The target was the (S)-ureidoglycine aminohydrolase cupin domain-containing protein.

Target sequence: MVARRTRSQVQVQASSAKAAMKIVVQRNPAEDVLKAKGVRSWPTWGCGVSKFPWTYQENETCYVLEGDVIVTPNGGEPVQIKAGDMATFPAGMSCTWDVKAPINKHYNFH

Starting minibinder sequence: QVVFVTLDILSVQFALDEEGKVLGQLIRVKGLKVLSTYNYVDDEGRPVIEATFKSKNDKTLRIIVDASLSLEEIAEKISRRIKEFLKSQ

A model of the two together, with the target as the first chain:
């Protein structure tokens, strides 16, 4: 039945630590998903084409209204996020934002 | 470069380019809801931060600050405007 609990527990913890530093993207969520979360009542932020570092102090979920950005976690793979995408950034992650087209997004910290 | 400026009712995390120009910021504030922040260049070619806040009484404060000022000056100007606004509630 459960003969190797010690080994699987070690692997689970290591995997969980790495997964906590990943950006989660949901492409084009339906409006009822946005309504259920209250997305359109969240504050907005925007800027022009630019490239800058960022560090998340809290988890952030955002919904991109306009724009195109490539977000690269330090030591991680680049992730493209575009208009219509919802993304969640984990607390503690440092990254680079490479804004390819002027961006406007709703955001919420949790 | 990421820089934090913290005052009594306000903290701002700034994102800067290599030359120290403000490219973005996150504003956290006591007593108000942040509605929006925007970084753009105005009609006179000056970089600005435009921030809009809402009070519990559903009143709106809009602040436009010269983004070429020092980070401390930017945060202090925002804080002063917010404190005055909260007093008028």
């Amino acid at each position: 039945m459960v003969a190797r609990r010690t080994r699987s527990q070690v692997q689970v913890q290591a995997s969980s630590a790495k997964a906590a530093m990943k950006i989660v993207v949901q492409r084009n969520p339906a409006e009822d998903v946005l309504k259920a979360k209250g997305v359109r009542s969240w504050p907005t932020w925007g800027c022009g084409v630019s490239k800058f570092p960022w560090t998340y102090q809290e988890n952030e979920t955002c919904y991109v209204l306009e724009g195109d950005v490539i977000v690269t976690p330090n030591g991680g793979e680049p992730v493209q996020i575009k208009a219509g995408d919802m993304a969640t950034f984990p607390a503690g992650m440092s990254c680079t934002w490479d804004v390819k087209a002027p961006i406007n997004k709703h955001y919420n910290f949790h | 470069q990421v820089v934090f400026v913290t005052l009594d009712i306000l903290s701002v995390q700034f994102a800067l380019d290599e030359e120290g120009k403000v490219l973005g910021q996150l504003i956290r504030v006591k007593g108000l809801k942040v509605l929006s922040t925007y970084n753009y260049v105005d009609d006179e070619g000056r970089p600005v931060i435009e921030a809009t806040f809402k009070s519990k009484n559903d009143k709106t404060l809009r602040i436009i600050v010269d983004a070429s000022l020092s980070l401390e000056e930017i945060a202090e100007k925002i804080s002063r405007r917010i404190k005055e606004f909260l007093k008028s509630q």

All structures and binding effects described here were computed, and none was measured.

## Mutant 1: K33M

The K33M swap, in binder strand 4, was predicted to impair binding relative to the starting design, which remained the parent. K33 had only grazed target S41, yet with methionine there the binder could not be placed reliably on the target. So faint a contact hardly explained the result, though replacing a charged side chain with a hydrophobic one may have mattered.

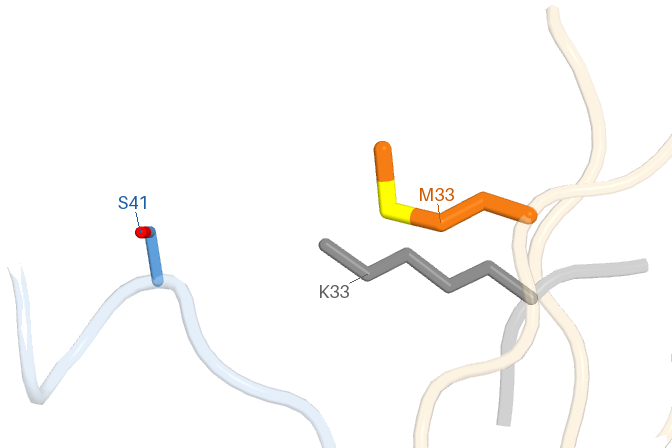
K33M beside target S41, with the old side chain in gray, the new one in orange and the target residue in blue. In every panel, a dashed line is a polar contact in that particular model; a bond that most other predictions lack is treated as absent in the text.

## Mutant 2: D8G

D8G, in a binder loop, ranked better and became the parent. Neither aspartate nor glycine made a lasting contact with the target, so the interface offered no explanation. Glycine removes a negative charge and allows backbone angles that other residues disfavor, either of which might have suited the loop.

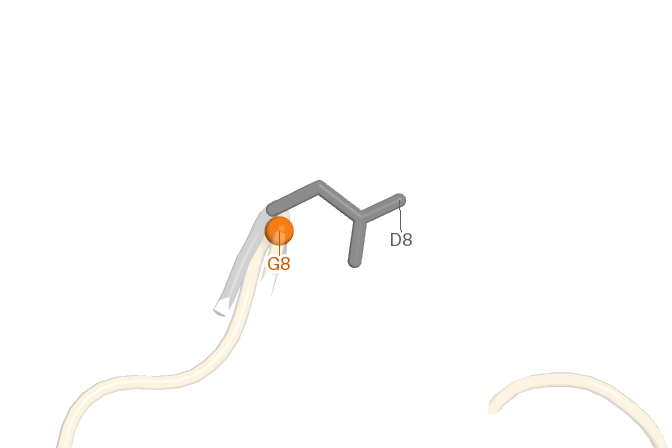
D8G, with no target residue near enough to be drawn.

## Mutant 3: S36Q

With S36Q in strand 4, the binder ranked worse, and the swap was dropped. Serine had rested against target T44, whereas the longer glutamine only brushed it. Binder Y38 also lost its hydrogen bond to T44, suggesting that the extra length disturbed the fit further along the strand.

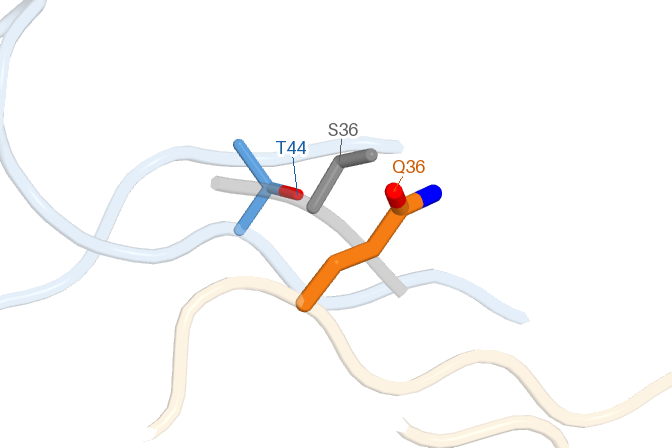
S36Q next to target T44.

## Mutant 4: T37F

T37F was predicted to impair binding severely and was discarded. In the parent, the backbone of T37 was hydrogen-bonded to the backbones of target T44 and G46, pairing binder strand 4 with a target strand. The mutant gave no dependable binding geometry. Phenylalanine can make the same backbone bonds, so the likelier problem was a ring too bulky for the closely paired strands.

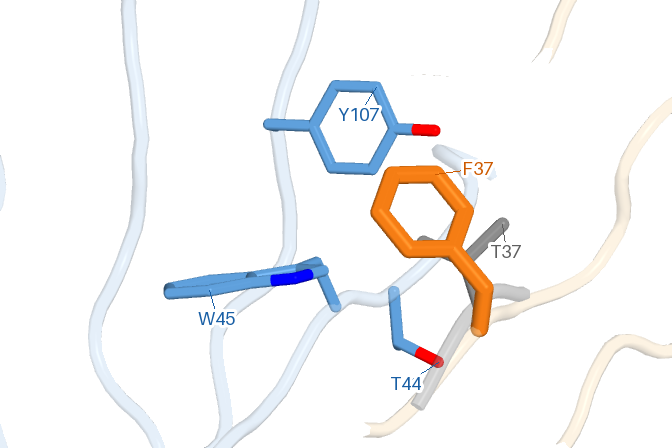
T37F among target T44, W45 and Y107.

## Mutant 5: V34L

V34L, also in strand 4, ranked far worse, leaving the parent unchanged. Valine had made only glancing contact with target P43 and Y107, and the leucine mutant had no well-defined position on the target. Those light contacts did not account for so large a loss. Valine's beta-branched shape favors strands, and the longer leucine may have fitted the local structure less well.

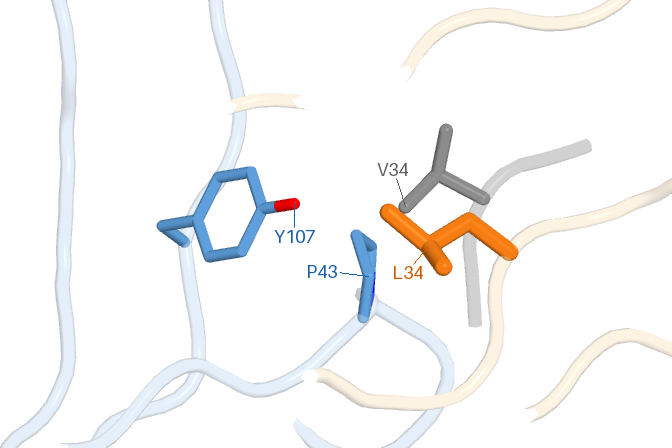
V34L with target P43 and Y107.

## Mutant 6: Y38N

The strand 4 swap Y38N was predicted to impair binding and was not kept. Tyrosine had hydrogen-bonded to target T44 and N104 while lying against W45, G46 and N104. Asparagine merely skimmed target G46 and C47. Although it can form hydrogen bonds, it apparently lacked the reach and broad aromatic surface needed here.

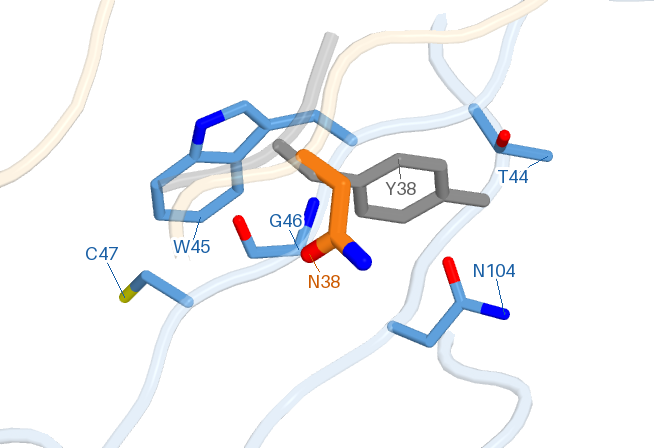
Y38N amid target T44, W45, G46, C47 and N104.

## Mutant 7: K33R

K33R left the ranking essentially unchanged, so the parent kept its lysine. Arginine gave up the faint touch on target S41 without finding a stable partner, and binder R28 lost its contact with target F109. Set beside K33M, this suggested that positive charge or polarity at position 33 mattered more than reaching S41.

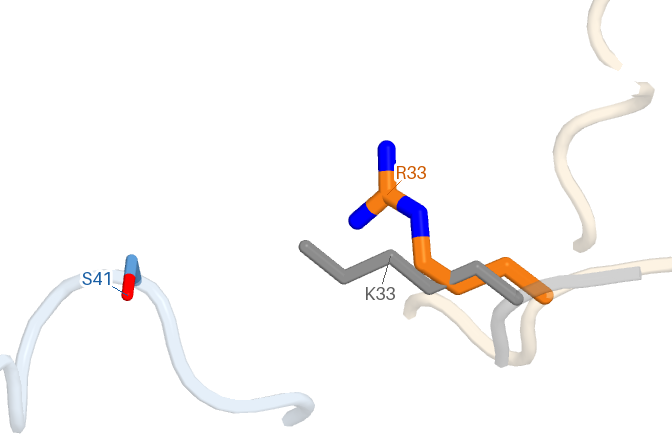
K33R near target S41.

## Mutant 8: A15E

A15E, in strand 2, ranked worse and was set aside. The alanine methyl group had nestled against target F52 and W54, while the modelled complex with glutamate was uncertain. A larger, charged side chain probably fitted poorly against these aromatic rings, where it would shed water without gaining a countercharge.

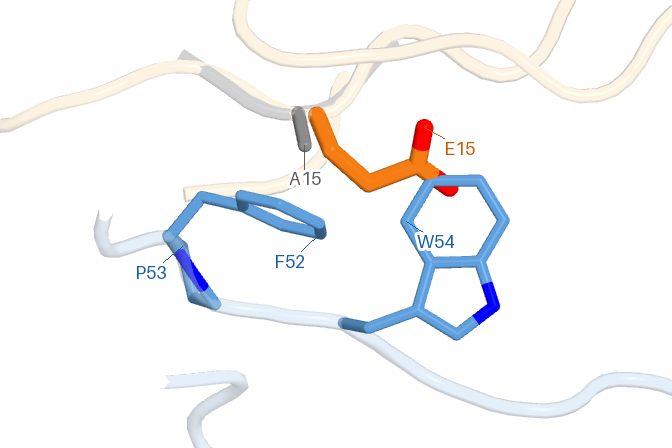
A15E with target F52, P53 and W54, the mutant overlaid on the parent's pose.

## Mutant 9: L26W

Introducing L26W into strand 3 was predicted to impair binding, and the parent stood. Leucine had sat against target W54 and F109, but no trustworthy arrangement emerged with tryptophan. Both side chains are hydrophobic, which pointed to size or shape as the difficulty for the broad, rigid indole.

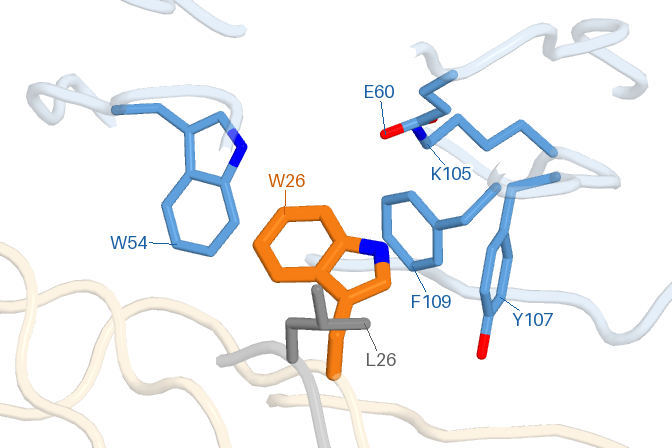
L26W surrounded by target W54, E60, K105, Y107 and F109.

## Mutant 10: L26K

L26K ranked worse and was not carried forward. The binder's placement became unreliable once lysine replaced the leucine that had met target W54 and F109. A charged amine would plausibly be unwelcome beside those rings. Together with L26W, the result suggested a site suited to a medium-sized hydrophobic side chain.

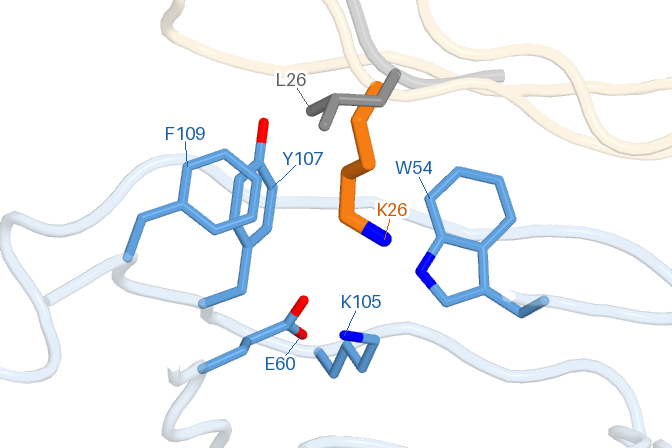
L26K with target W54, E60, K105, Y107 and F109.

## Mutant 11: Q13L

Q13L, in strand 2, was predicted to impair binding greatly and was dropped. Glutamine had both leaned on target W54 and hydrogen-bonded to the backbone of target T55. The mutant yielded no convincing complex. Leucine's side chain cannot form hydrogen bonds, so leaving the T55 backbone without its partner was a likely cause.

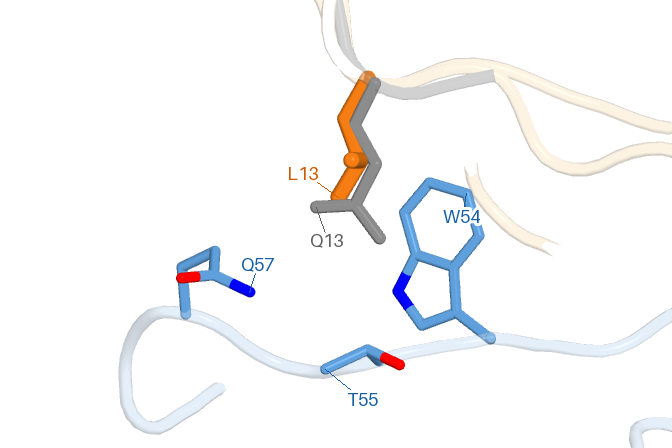
Q13L by target W54, T55 and Q57, the mutant superimposed on the parent's pose.

## Mutant 12: S36D

The S36D mutant ranked far worse, and serine stayed. Where the parent had held this strand 4 residue against target T44, the mutant could not be positioned with any certainty. Aspartate is larger than serine, charged and a poor strand former, and any of these could have unsettled the pairing with the target strand.

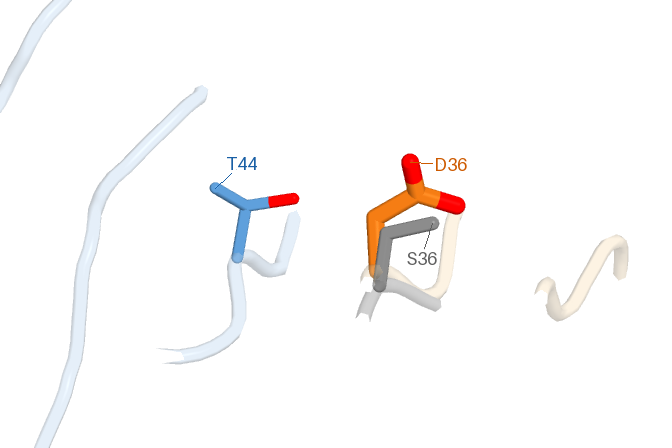
S36D beside target T44.

## Mutant 13: L71V

L71V, in binder helix 1, was predicted to improve binding substantially, making D8G/L71V the parent. Neither leucine nor valine had a persistent contact with the target, so the contacts left the gain unexplained. The smaller side chain might have altered packing within the binder and thus the presentation of its strands, but that was conjecture.

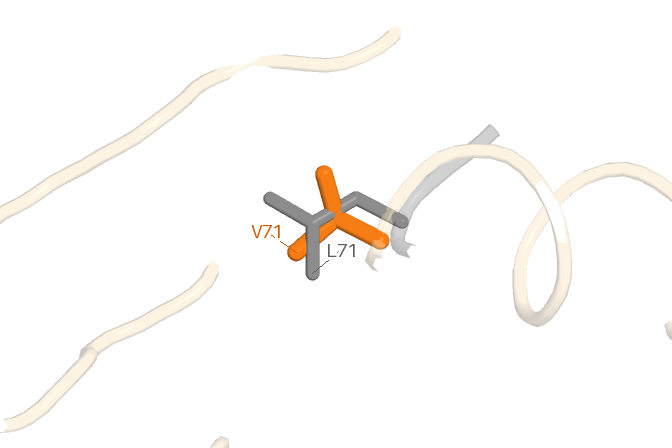
L71V, with no target residue close enough to show.

## Mutant 14: Q13K

Q13K ranked far worse than the new parent and was discarded. Lysine still lay against target W54, but it hydrogen-bonded to target Q57 instead of the T55 backbone. With leucine also faring badly here, the inference was that the glutamine amide's bond to T55 mattered, and that a bond elsewhere was no substitute.

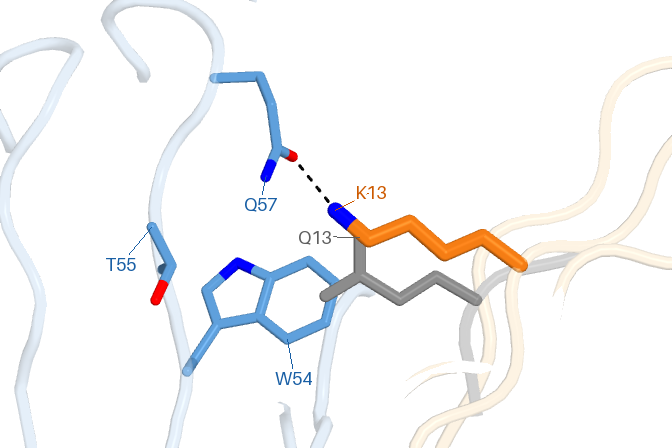
Q13K with target W54, T55 and Q57.

## Mutant 15: F4Q

Predicted binding was about the same after F4Q in strand 1, and the swap was not adopted. Phenylalanine had rested on target Q57, whereas glutamine made no consistent contact. The ring's contact with this polar residue therefore seemed to contribute little.

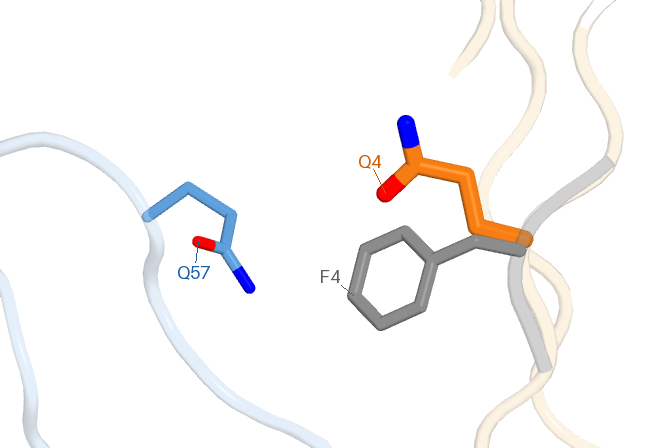
F4Q near target Q57.

## Mutant 16: Q13L

Q13L, this time on the parent carrying L71V, ranked far worse and was again dropped. Without the glutamine that had engaged target W54 and the T55 backbone, the binding mode was once more unresolved. The gain from the helix swap evidently did not relieve the need for those contacts.

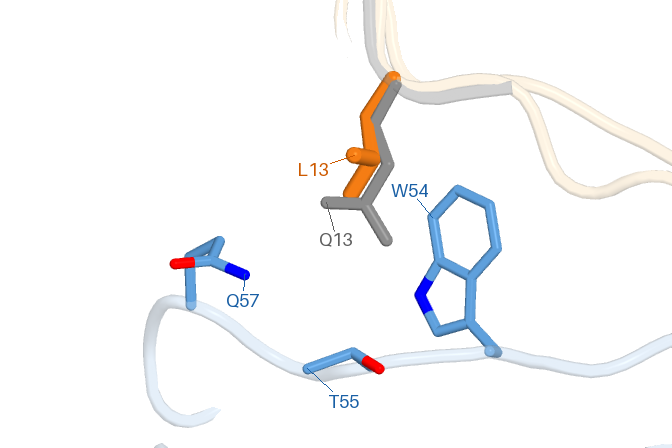
Q13L with target W54, T55 and Q57, the mutant laid over the parent's pose.

## Mutant 17: S36T

S36T was predicted to impair binding, so the parent was retained. Threonine adds just a methyl group to serine, yet the close contact with target T44 became marginal. Binder Y38 also lost its hydrogen bonds to target T44 and N104 and its packing against W45. Every replacement tried at position 36 was larger than serine, consistent with a tight space where extra bulk could shift the strand.

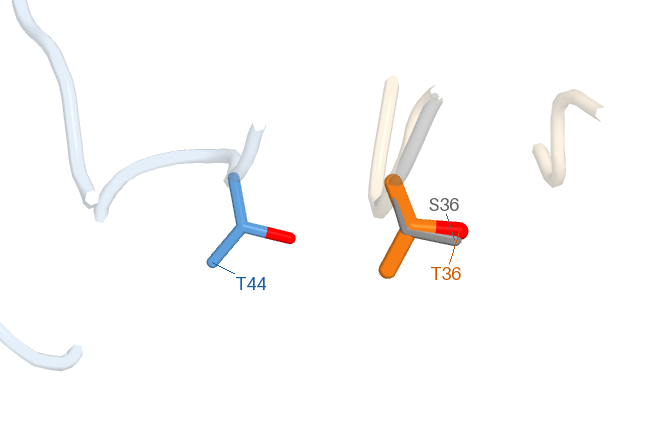
S36T beside target T44, the parent binder overlaid on the mutant's pose.

## Mutant 18: G24A

G24A, in strand 3, ranked far better and was carried forward into the parent. Glycine had scarcely reached target W54, whereas alanine settled against target W45 and F52. The backbone of binder Q25 gained a hydrogen bond to W45, binder L26 came against target Y107, and binder T37 against W45. In exchange, binder S36 lost its packing with target T44, and binder N39 its hydrogen bond to W45. The added methyl probably filled a gap among the aromatic rings, and alanine may also have steadied the strand.

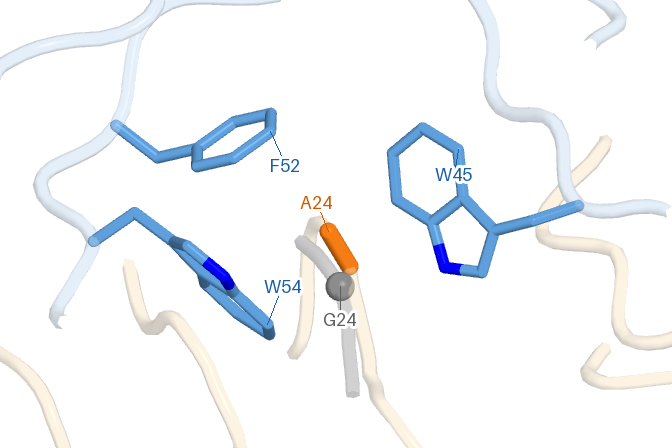
G24A among target W45, F52 and W54.

## Mutant 19: Q1E

Q1E, at the start of strand 1, ranked about level with the parent and was not kept. Glutamine had lightly touched target P53, while glutamate formed a salt bridge with target R7. Binder V2 gained packing and a backbone hydrogen bond with target S8, and the backbone of binder F4 bonded to that of target T6. These additions brought no clear predicted benefit, perhaps because holding the target's N-terminal segment in place carried an offsetting cost.

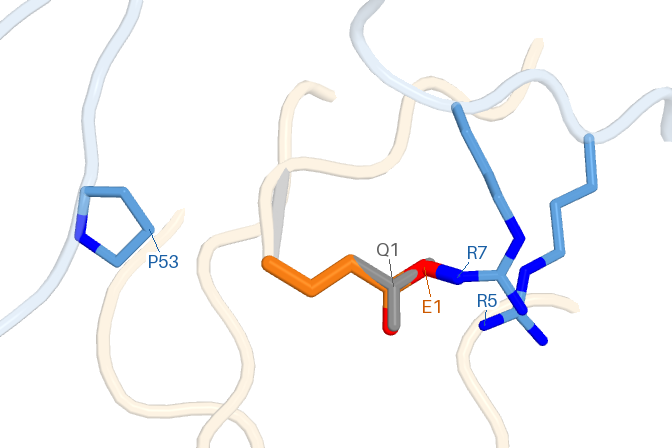
Q1E with target R5, R7 and P53, the parent binder superimposed on the mutant's pose.

## Overall design

The best design was D8G/G24A/L71V. It ranked far better than the starting binder, and its interface was predicted with confidence.

Final sequence: QVVFVTLGILSVQFALDEEGKVLAQLIRVKGLKVLSTYNYVDDEGRPVIEATFKSKNDKTLRIIVDASLSVEEIAEKISRRIKEFLKSQ

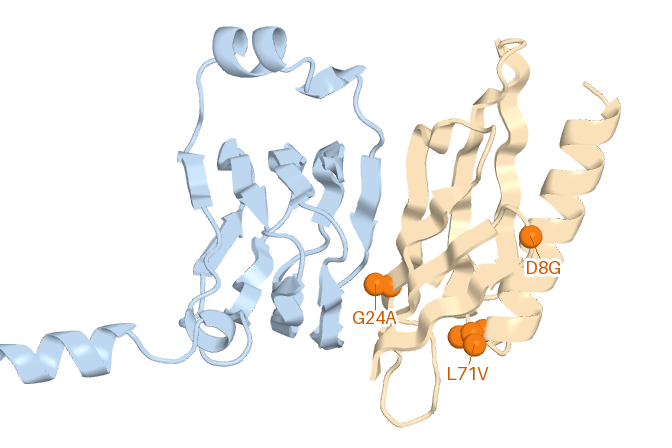
The whole final complex, with the target in pale blue, the binder in pale orange and the side chains changed by D8G/G24A/L71V as orange spheres.

## What the target wants from a binder

The predictions favored a binder whose strand 4 paired with the target backbone, through binder L35, T37 and N39 and target T44, G46 and G48. Side chains along that strand still mattered. The preferred set was valine at 34, a small serine at 36, threonine over a bulky ring at 37, and tyrosine at 38 to combine aromatic packing with hydrogen bonds. At binder position 33, either lysine or arginine ranked above methionine.

Against the target's aromatic surface of W45, F52, W54, Y107 and F109, the predictions favored small to medium hydrophobic side chains: alanine at binder positions 15 and 24, and leucine at 26. Glutamine was strongly preferred at 13, where it reached the backbone of target T55. Binder V2 and L23 added nonpolar contacts, and binder R28 formed a salt bridge with target E58, but these positions were not varied. Away from the interface, binder G8 and V71 were favored for reasons the contacts did not reveal.

The changes to avoid, by these predictions, were charge against the aromatic surface, added bulk at binder positions 26, 34, 36 and 37, and loss of the Q13 amide or the Y38 ring. Extra contacts with the target's N-terminal segment made little predicted difference, whereas a methyl group placed against target W45 and F52 was strongly favored.